# Substitutions in a minibinder against toxin RelE2

The target is toxin RelE2 from Methylobacteriaceae.

Target sequence: MRPVVLSWHARADLREIAAFIAADDPARAARFVTELRARCQSLSHHPMQDRPAPEIDPDLRILVFRAYLILHRVHDDTVRIDRVVHAARDLSALWPHD

Starting binder, the first template: HPLEKAAKKKAKKLLRMLKKFKKMGENGEPIDEFQNKLILAFMDYFEGVLMVLSNPEISKKRKEKIAKMFKKHVYAAEDVYNEMPAN

Modelled complex:
């Protein structure tokens, strides 16, 4: 079982998501962030629902949670969460720019 | 293109499952097992979309059409999730 570590960018992503939801519904924002963090932590021993994404980057894996994608990589001693993005608003950001 | 057809078929399956999921929430039925199936169906659909978007033989216009369809279905799924009871 590997510890799950959120990158600086992933932590910023979570804050932005929480703020976006909280503008309309603060209680929902708190519940959603709690659930999203729990889903990220499940990657330590529940990889069945994630997918390798070599089309984007060779070592990248994607976990789908509701409307969000958890972009992560599995290292020898950790699972690193690179980004948490909205599957519709941020779809084009998955591909590198030319 | 076969990849486009496959992605559309996966979309149709996801939408049927979303409708059922919404009804189960409205009826107070247990959702845990079905929610797992829904997650897998969404992953399958997302994979189908990625296969279209990454294929150099598919035109930019056709890729944009598939991406637009996928975005619409993500928002529809999000609306359903936001209306479900908390567990």
């Amino acid at each position: 079982m590997r510890p799950v570590v959120l990158s600086w960018h992933a932590r910023a992503d979570l804050r932005e998501i929480a703020a976006f939801i909280a503008a309309d519904d603060p209680a929902r924002a708190a519940r959603f962030v709690t659930e999203l963090r729990a889903r990220c932590q499940s990657l330590s021993h529940h990889p069945m629902q994630d997918r390798p994404a070599p089309e984007i980057d060779p070592d990248l894996r994607i976990l789908v949670f509701r409307a969000y994608l958890i972009l992560h990589r599995v290292h020898d001693d950790t699972v690193r969460i690179d980004r948490v993005v909205h599957a519709a608003r941020d779809l084009s950001a998955l591909w590198p720019h030319d | 293109h076969p990849l486009e057809k496959a992605a559309k078929k996966k979309a149709k399956k996801l939408l049927r499952m979303l409708k059922k999921f919404k009804k189960m929430g409205e009826n107070g039925e247990p959702i845990d097992e079905f929610q797992n199936k829904l997650i897998l169906a969404f992953m399958d659909y997302f994979e189908g979309v990625l296969m279209v978007l990454s294929n150099p033989e598919i035109s930019k216009k056709r890729k944009e059409k598939i991406a637009k369809m996928f975005k619409k279905h993500v928002y529809a799924a999000e609306d359903v999730y936001n209306e479900m009871p908390a567990n």

All structures and binding changes here are computational predictions, not laboratory measurements.

## 1. Mutant L53I

Q: Is binding to the target increased, decreased or unchanged by L53I?

A: Predicted binding is decreased, so the template stays. L53, on the binder's second helix, rests against W95 in a target loop. Isoleucine is just as hydrophobic but branches nearer the backbone, which may spoil the fit against the ring. The mutant has no reliable bound structure to confirm this.

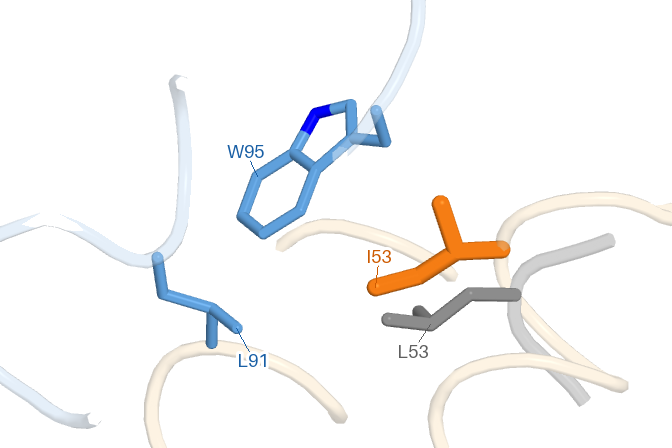
L53I near target L91 and W95, with the old side chain gray, the new one orange and target residues blue. Here and below, any dashes link polar atoms that lie close in one sampled model; only those that persist from model to model count as bonds in the text.

## 2. Mutant L50Q/V74M

Q: Will L50Q/V74M let the binder engage the target more strongly?

A: No, it is predicted to bind far less strongly. In the template, L50 on helix 2 meets target W95, and V74 on helix 3 sits against target A67, A87 and A88. The mutant cannot be placed with confidence. Glutamine may be too polar for its site, or methionine too long for the space beside the alanines.

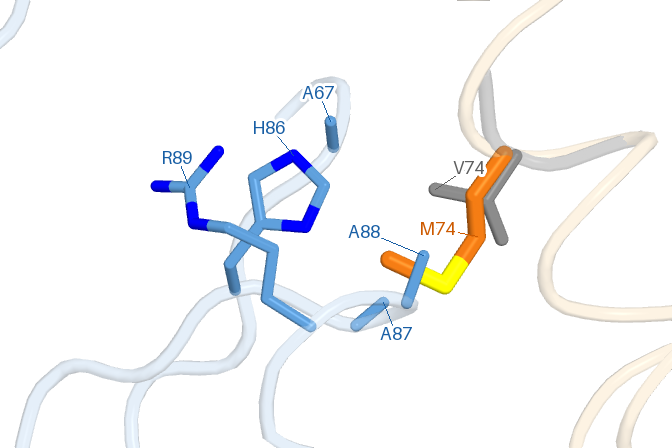
V74M overlaid on the template's pose, near target A67, A87 and A88.

## 3. Mutant F46Y/E47I

Q: Does F46Y/E47I gain or lose affinity compared with the template?

A: It loses predicted affinity. On binder helix 2, F46 lies against target I62, L69 and L94, while E47 forms a salt bridge with target R51. Tyrosine would bring a hydroxyl into a nonpolar patch, a plausible cost. However, the mutant's contacts are uncertain, and the pair does not separate the two substitutions.

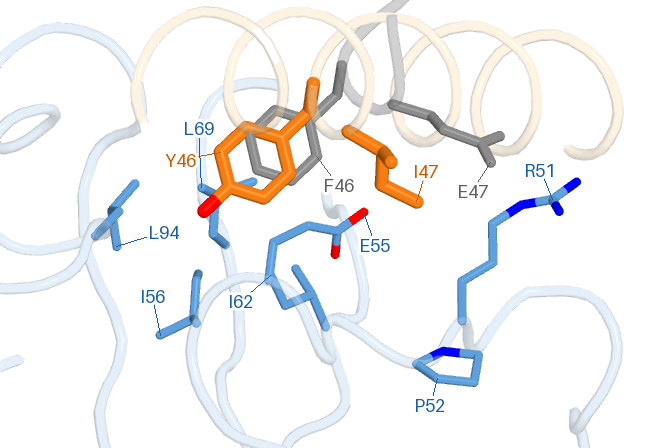
F46Y/E47I with target R51, I62, L69 and L94.

## 4. Mutant L50V/F70L

Q: Does L50V/F70L disrupt association with the target?

A: Yes, modelled association is severely disrupted. Binder L50 contacts target W95, and F70 on helix 3 covers target A87 and L91. No dependable arrangement emerges for the mutant. Both replacements are hydrophobic but smaller, so one or both may fall short of their partners.

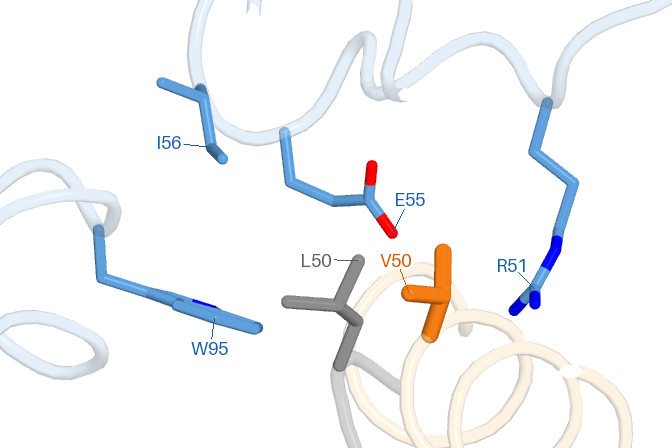
L50V near target I56 and W95.

## 5. Mutant Y75K/E78L

Q: Should Y75K/E78L be avoided?

A: Yes, predicted binding drops sharply. On binder helix 3, Y75 lies against target H86, A88 and R89, while E78 touches target A67 and hydrogen-bonds to H86. Lysine has no ring, and leucine's side chain cannot hydrogen-bond. Either loss could matter, though the new contacts are unresolved.

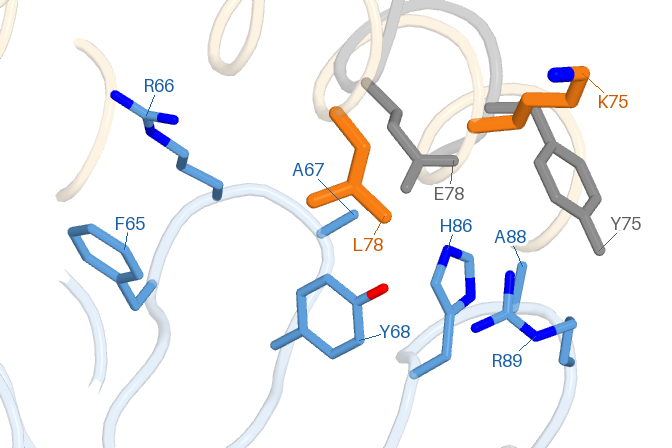
Y75K/E78L superimposed on the template's pose, beside target A67, H86, A88 and R89.

## 6. Mutant M43W/L53V

Q: Classify the effect of M43W/L53V on binding as increased, decreased or unchanged.

A: Decreased, by prediction. M43 on binder helix 2 contacts target R51 and V64, and binder L53 meets target W95. Tryptophan may crowd the first site, or valine may be too short for the second. Without a trustworthy placement of the mutant, both remain inferences.

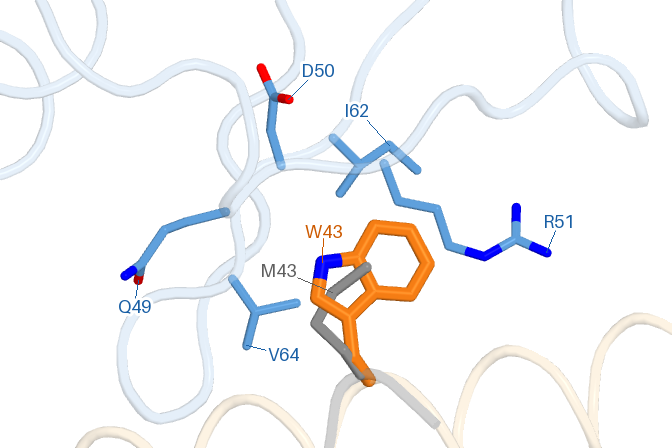
M43W beside target Q49, R51 and V64.

## 7. Mutant S54R/H73S

Q: Will S54R/H73S give the binder a stronger hold on the target?

A: No, a weaker hold is expected. S54 on binder helix 2 touches target E55, whereas H73 on helix 3 has no consistent target partner. Arginine might seem a natural match for the glutamate, but the mutant settles into no clear binding position. The contacts do not explain the loss.

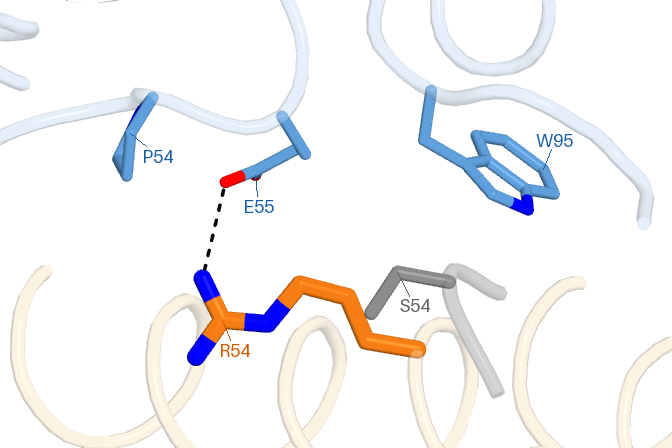
S54R near target P54, E55 and W95.

## 8. Mutant S54Y/Y75D

Q: Explain whether S54Y/Y75D gains or loses affinity relative to the template.

A: It loses a great deal of computed affinity. A bulky ring replaces the binder serine next to target E55, and a short acid replaces the ring against target H86, A88 and R89. Crowding at the first site or lost packing at the second could be responsible, but the bound geometry is uncertain.

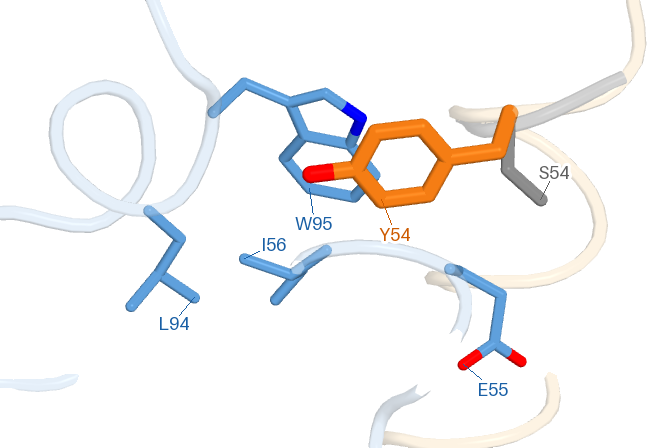
S54Y laid over the template's pose, near target E55, I56 and W95.

## 9. Mutant M43K/F70V

Q: Does M43K/F70V disrupt the binder's association with RelE2?

A: Yes, association is predicted to suffer. Lysine puts a positive charge where binder M43 meets target V64 and the positive R51. Valine removes much of the surface that binder F70 offers target A87 and L91. Repulsion and poorer packing are both plausible, with no reliable complex to distinguish them.

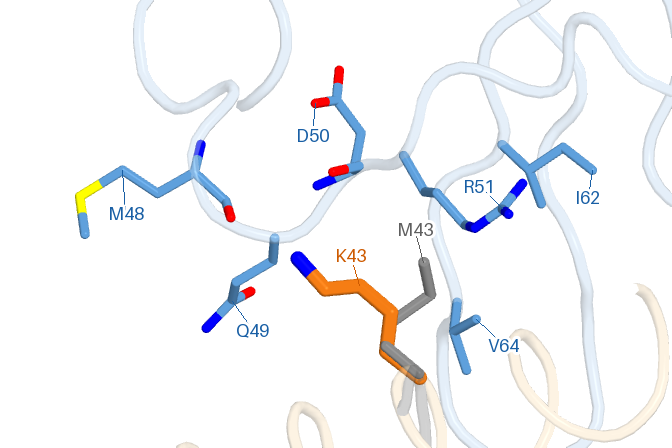
M43K overlaid on the template's pose, beside target D50, R51 and V64.

## 10. Mutant Y75F

Q: Should Y75F be avoided?

A: Yes, computed binding drops. Phenylalanine keeps the ring that binder Y75 sets against target H86, A88 and R89, removing only the hydroxyl. That group therefore appears useful. The contacts do not show why, since no hydrogen bond is assigned to it and the mutant's placement is unclear.

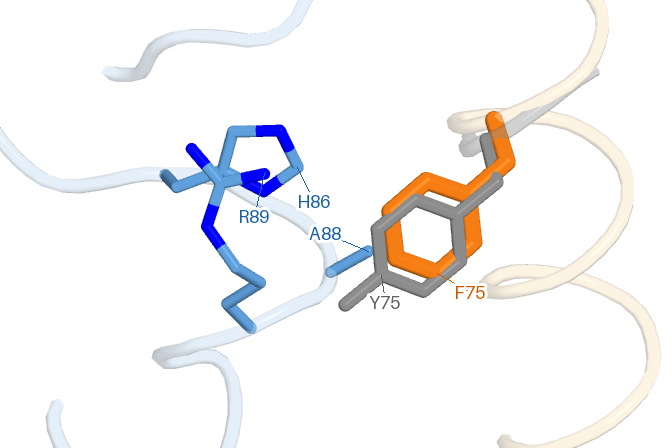
Y75F with target H86, A88 and R89.

## 11. Mutant V74A

Q: Does V74A leave binding increased, decreased or unchanged?

A: Predicted binding is greatly decreased, and the starting design remains the template. Binder V74 fits against target A67, A87 and A88, whereas the alanine mutant finds no convincing fit. These target side chains are tiny, so the binder probably has to supply the bulk that fills the space between them.

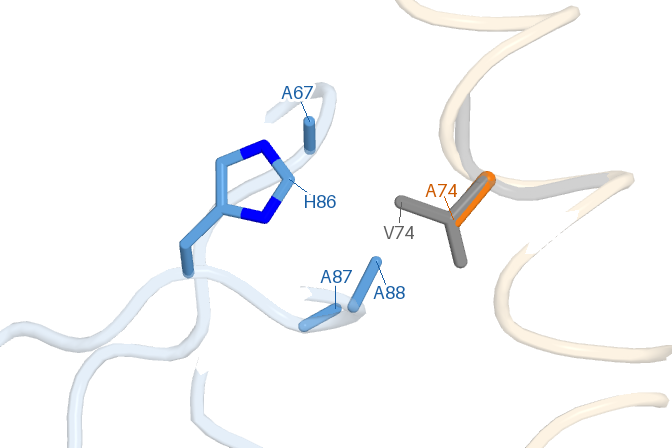
V74A superimposed on the template's pose, facing target A67, A87 and A88.

## 12. Mutant M43A/P85D

Q: Will M43A/P85D let the binder engage the target more strongly?

A: Yes, far more strongly in the prediction, and this mutant becomes the template. Binder A43 keeps methionine's contact with target R51 but gives up target V64. On helix 3, P85 has no steady partner, whereas D85 forms a salt bridge with target R66.

The new charge pair is an attractive explanation. Removing proline may also help the helix, and alanine may ease crowding near target R51, so neither substitution earns the credit alone.

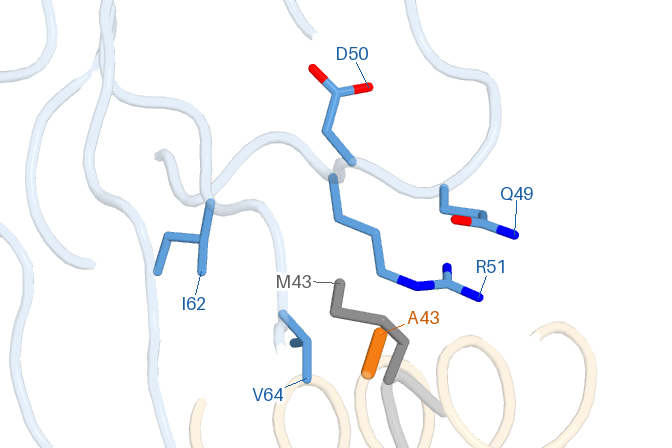
M43A beside target R51 and V64.

## 13. Mutant Y75D

Q: Does Y75D gain or lose affinity compared with the new template?

A: It loses heavily in predicted affinity and is not kept. In this template, Y75 rests on target H86 and A88; with aspartate, no well-defined complex is obtained. A short, charged side chain probably cannot replace the ring's broad surface. This substitution alone could account for the loss in mutant 8.

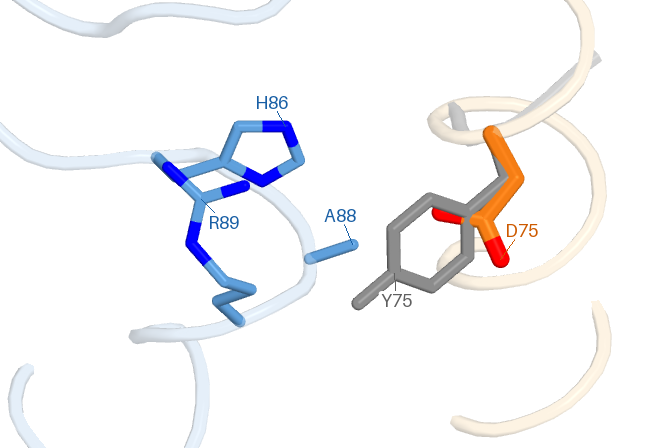
Y75D laid over the template's pose, near target H86, A88 and R89.

## 14. Mutant E47V

Q: Does E47V disrupt association with the target?

A: No, modelled association is strongly promoted, and E47V joins the template. Binder E47 makes a salt bridge with target R51, while V47 nestles against target R51, E55 and I56. Valine plausibly suits the isoleucine and the hydrocarbon stems of the charged residues, and it removes a negative charge near target E55.

The surrounding interface adjusts. Binder D44 takes over the salt bridge to target R51, binder N36 reaches target Q49, and binder F42 reaches target A87. Binder L50, S54 and V74 lose touch with target W95, E55 and A67, respectively. A salt bridge can apparently be worth trading for packing when a neighbour supplies the charge.

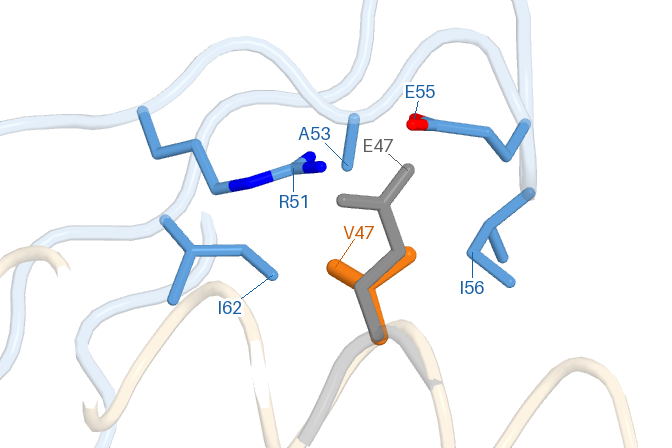
E47V near target R51, E55 and I56, with the previous binder overlaid on the new pose.

## 15. Mutant V47E/M51Y

Q: Should V47E/M51Y be avoided?

A: Yes, predicted binding falls steeply, so the template keeps V47 and M51. Binder E47 regains its salt bridge to target R51 at the expense of valine's packing. Position 51 on binder helix 2 touches target E55 as either methionine or tyrosine.

Binder L50 and V74 recover their earlier contacts, while binder N36 loses target Q49 and binder F42 loses target A87. This largely undoes mutant 14, pointing to V47E as the likely cause and leaving the effect of M51Y unknown.

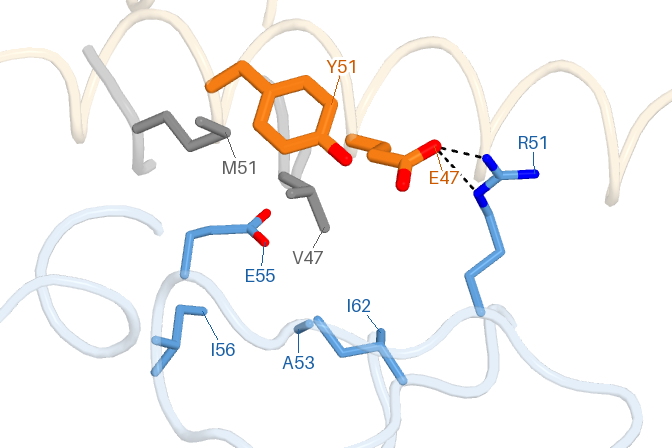
V47E/M51Y with target R51, E55 and I56.

## 16. Mutant I39N/A77L

Q: Classify the effect of I39N/A77L on binding as increased, decreased or unchanged.

A: Computed binding is increased, and both substitutions enter the template. On binder helix 2, I39 contacts target Q49 and V64, while N39 retains only V64. On helix 3, A77 makes no lasting contact, but the longer L77 reaches target A67. Binder F42 also gains target A67, and binder L40 loses target Q49.

Fuller hydrophobic packing around target A67 may outweigh the losses at Q49, though neither substitution is tested alone.

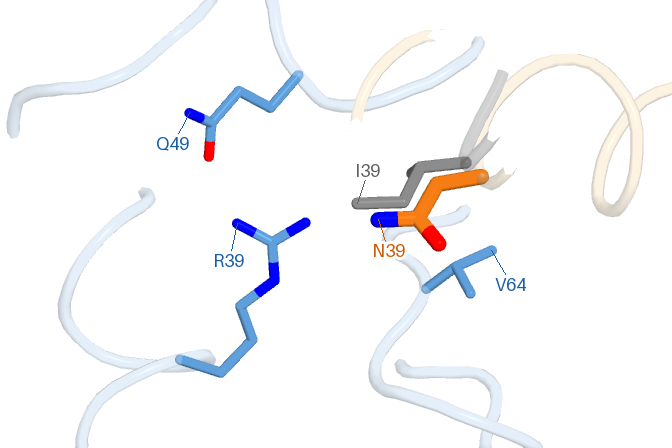
Binder I39N near target R39, Q49 and V64.

## 17. Mutant N82E

Q: Will N82E let the binder engage RelE2 more strongly?

A: No, it is expected to bind about as strongly, and the template is unchanged. Position 82 on binder helix 3 only grazes target R66, whether as asparagine or glutamate. An opposite charge nearby seems to add little unless the side chains actually pair.

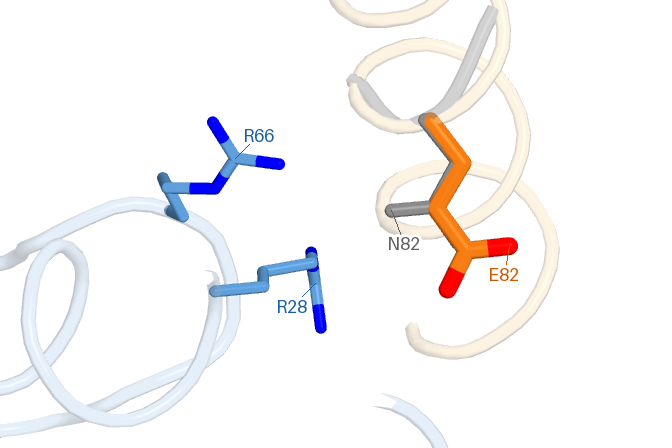
N82E with target R28 and R66.

## 18. Mutant L50M/S54R

Q: Explain whether L50M/S54R gains or loses affinity compared with the template.

A: Neither; predicted affinity is roughly conserved, and the template stays. Binder M50 keeps leucine's contact with target I56 and adds target L94. Binder S54 merely brushes target W95, whereas R54 lies against target I56 and hydrogen-bonds to its backbone. Binder F46 also reaches target I56.

However, binder K10 now sits close to target R51, another positive charge. That repulsion, or the cost of ordering flexible side chains, may offset the added contacts.

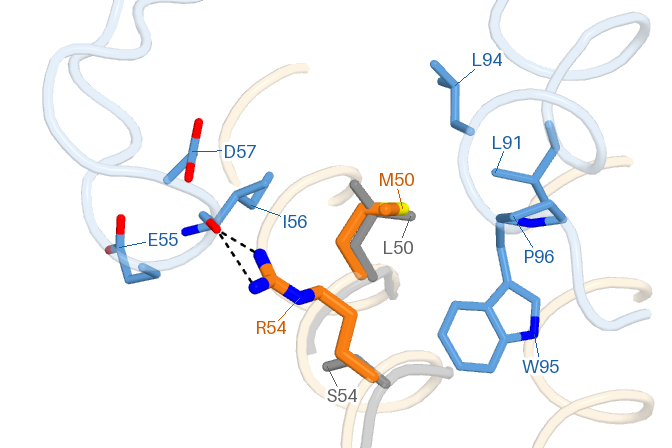
L50M/S54R near target I56, L94 and W95.

## The overall best design

The best design is mutant 16, which carries I39N/M43A/E47V/A77L/P85D and is predicted to bind far better than the start.

Final sequence: HPLEKAAKKKAKKLLRMLKKFKKMGENGEPIDEFQNKLNLAFADYFVGVLMVLSNPEISKKRKEKIAKMFKKHVYALEDVYNEMDAN

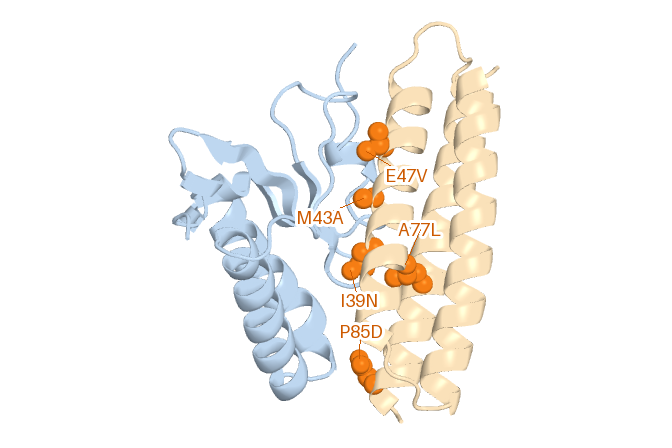
The final complex, with the target pale blue, the binder pale orange and side chains that differ from the start as orange spheres.

## What RelE2 wants from a binder

The predictions favor a hydrophobic face built from binder helices 2 and 3. On helix 2, F42 covers target V64, A67, L69 and A87, and F46 covers target I62, L69 and L94. Binder V47 meets target R51, E55 and I56 and is strongly preferred to glutamate. Binder L50 contacts target I56. Binder L53, preferred to isoleucine, rests on target L91 and W95, with a backbone hydrogen bond to the latter.

On helix 3, single substitutions support valine over alanine at 74, against target A87 and A88, and tyrosine over phenylalanine or aspartate at 75, against target H86 and A88. Evidence from paired substitutions is less direct, but fits keeping binder F70 and L77, along with a small A43 and N39 on helix 2.

The favored design also gives its acids definite partners: binder D44 pairs with target R51, E78 with target H86, and D85 with target R66.

The predictions argue most clearly against shrinking binder V74, replacing Y75 or restoring glutamate at 47. Pairs that shrink F70, add a hydroxyl to F46, put glutamine or valine at 50, or put tryptophan or lysine at 43 also fare worse. Extra contacts or an unpaired charge do not by themselves ensure better predicted binding.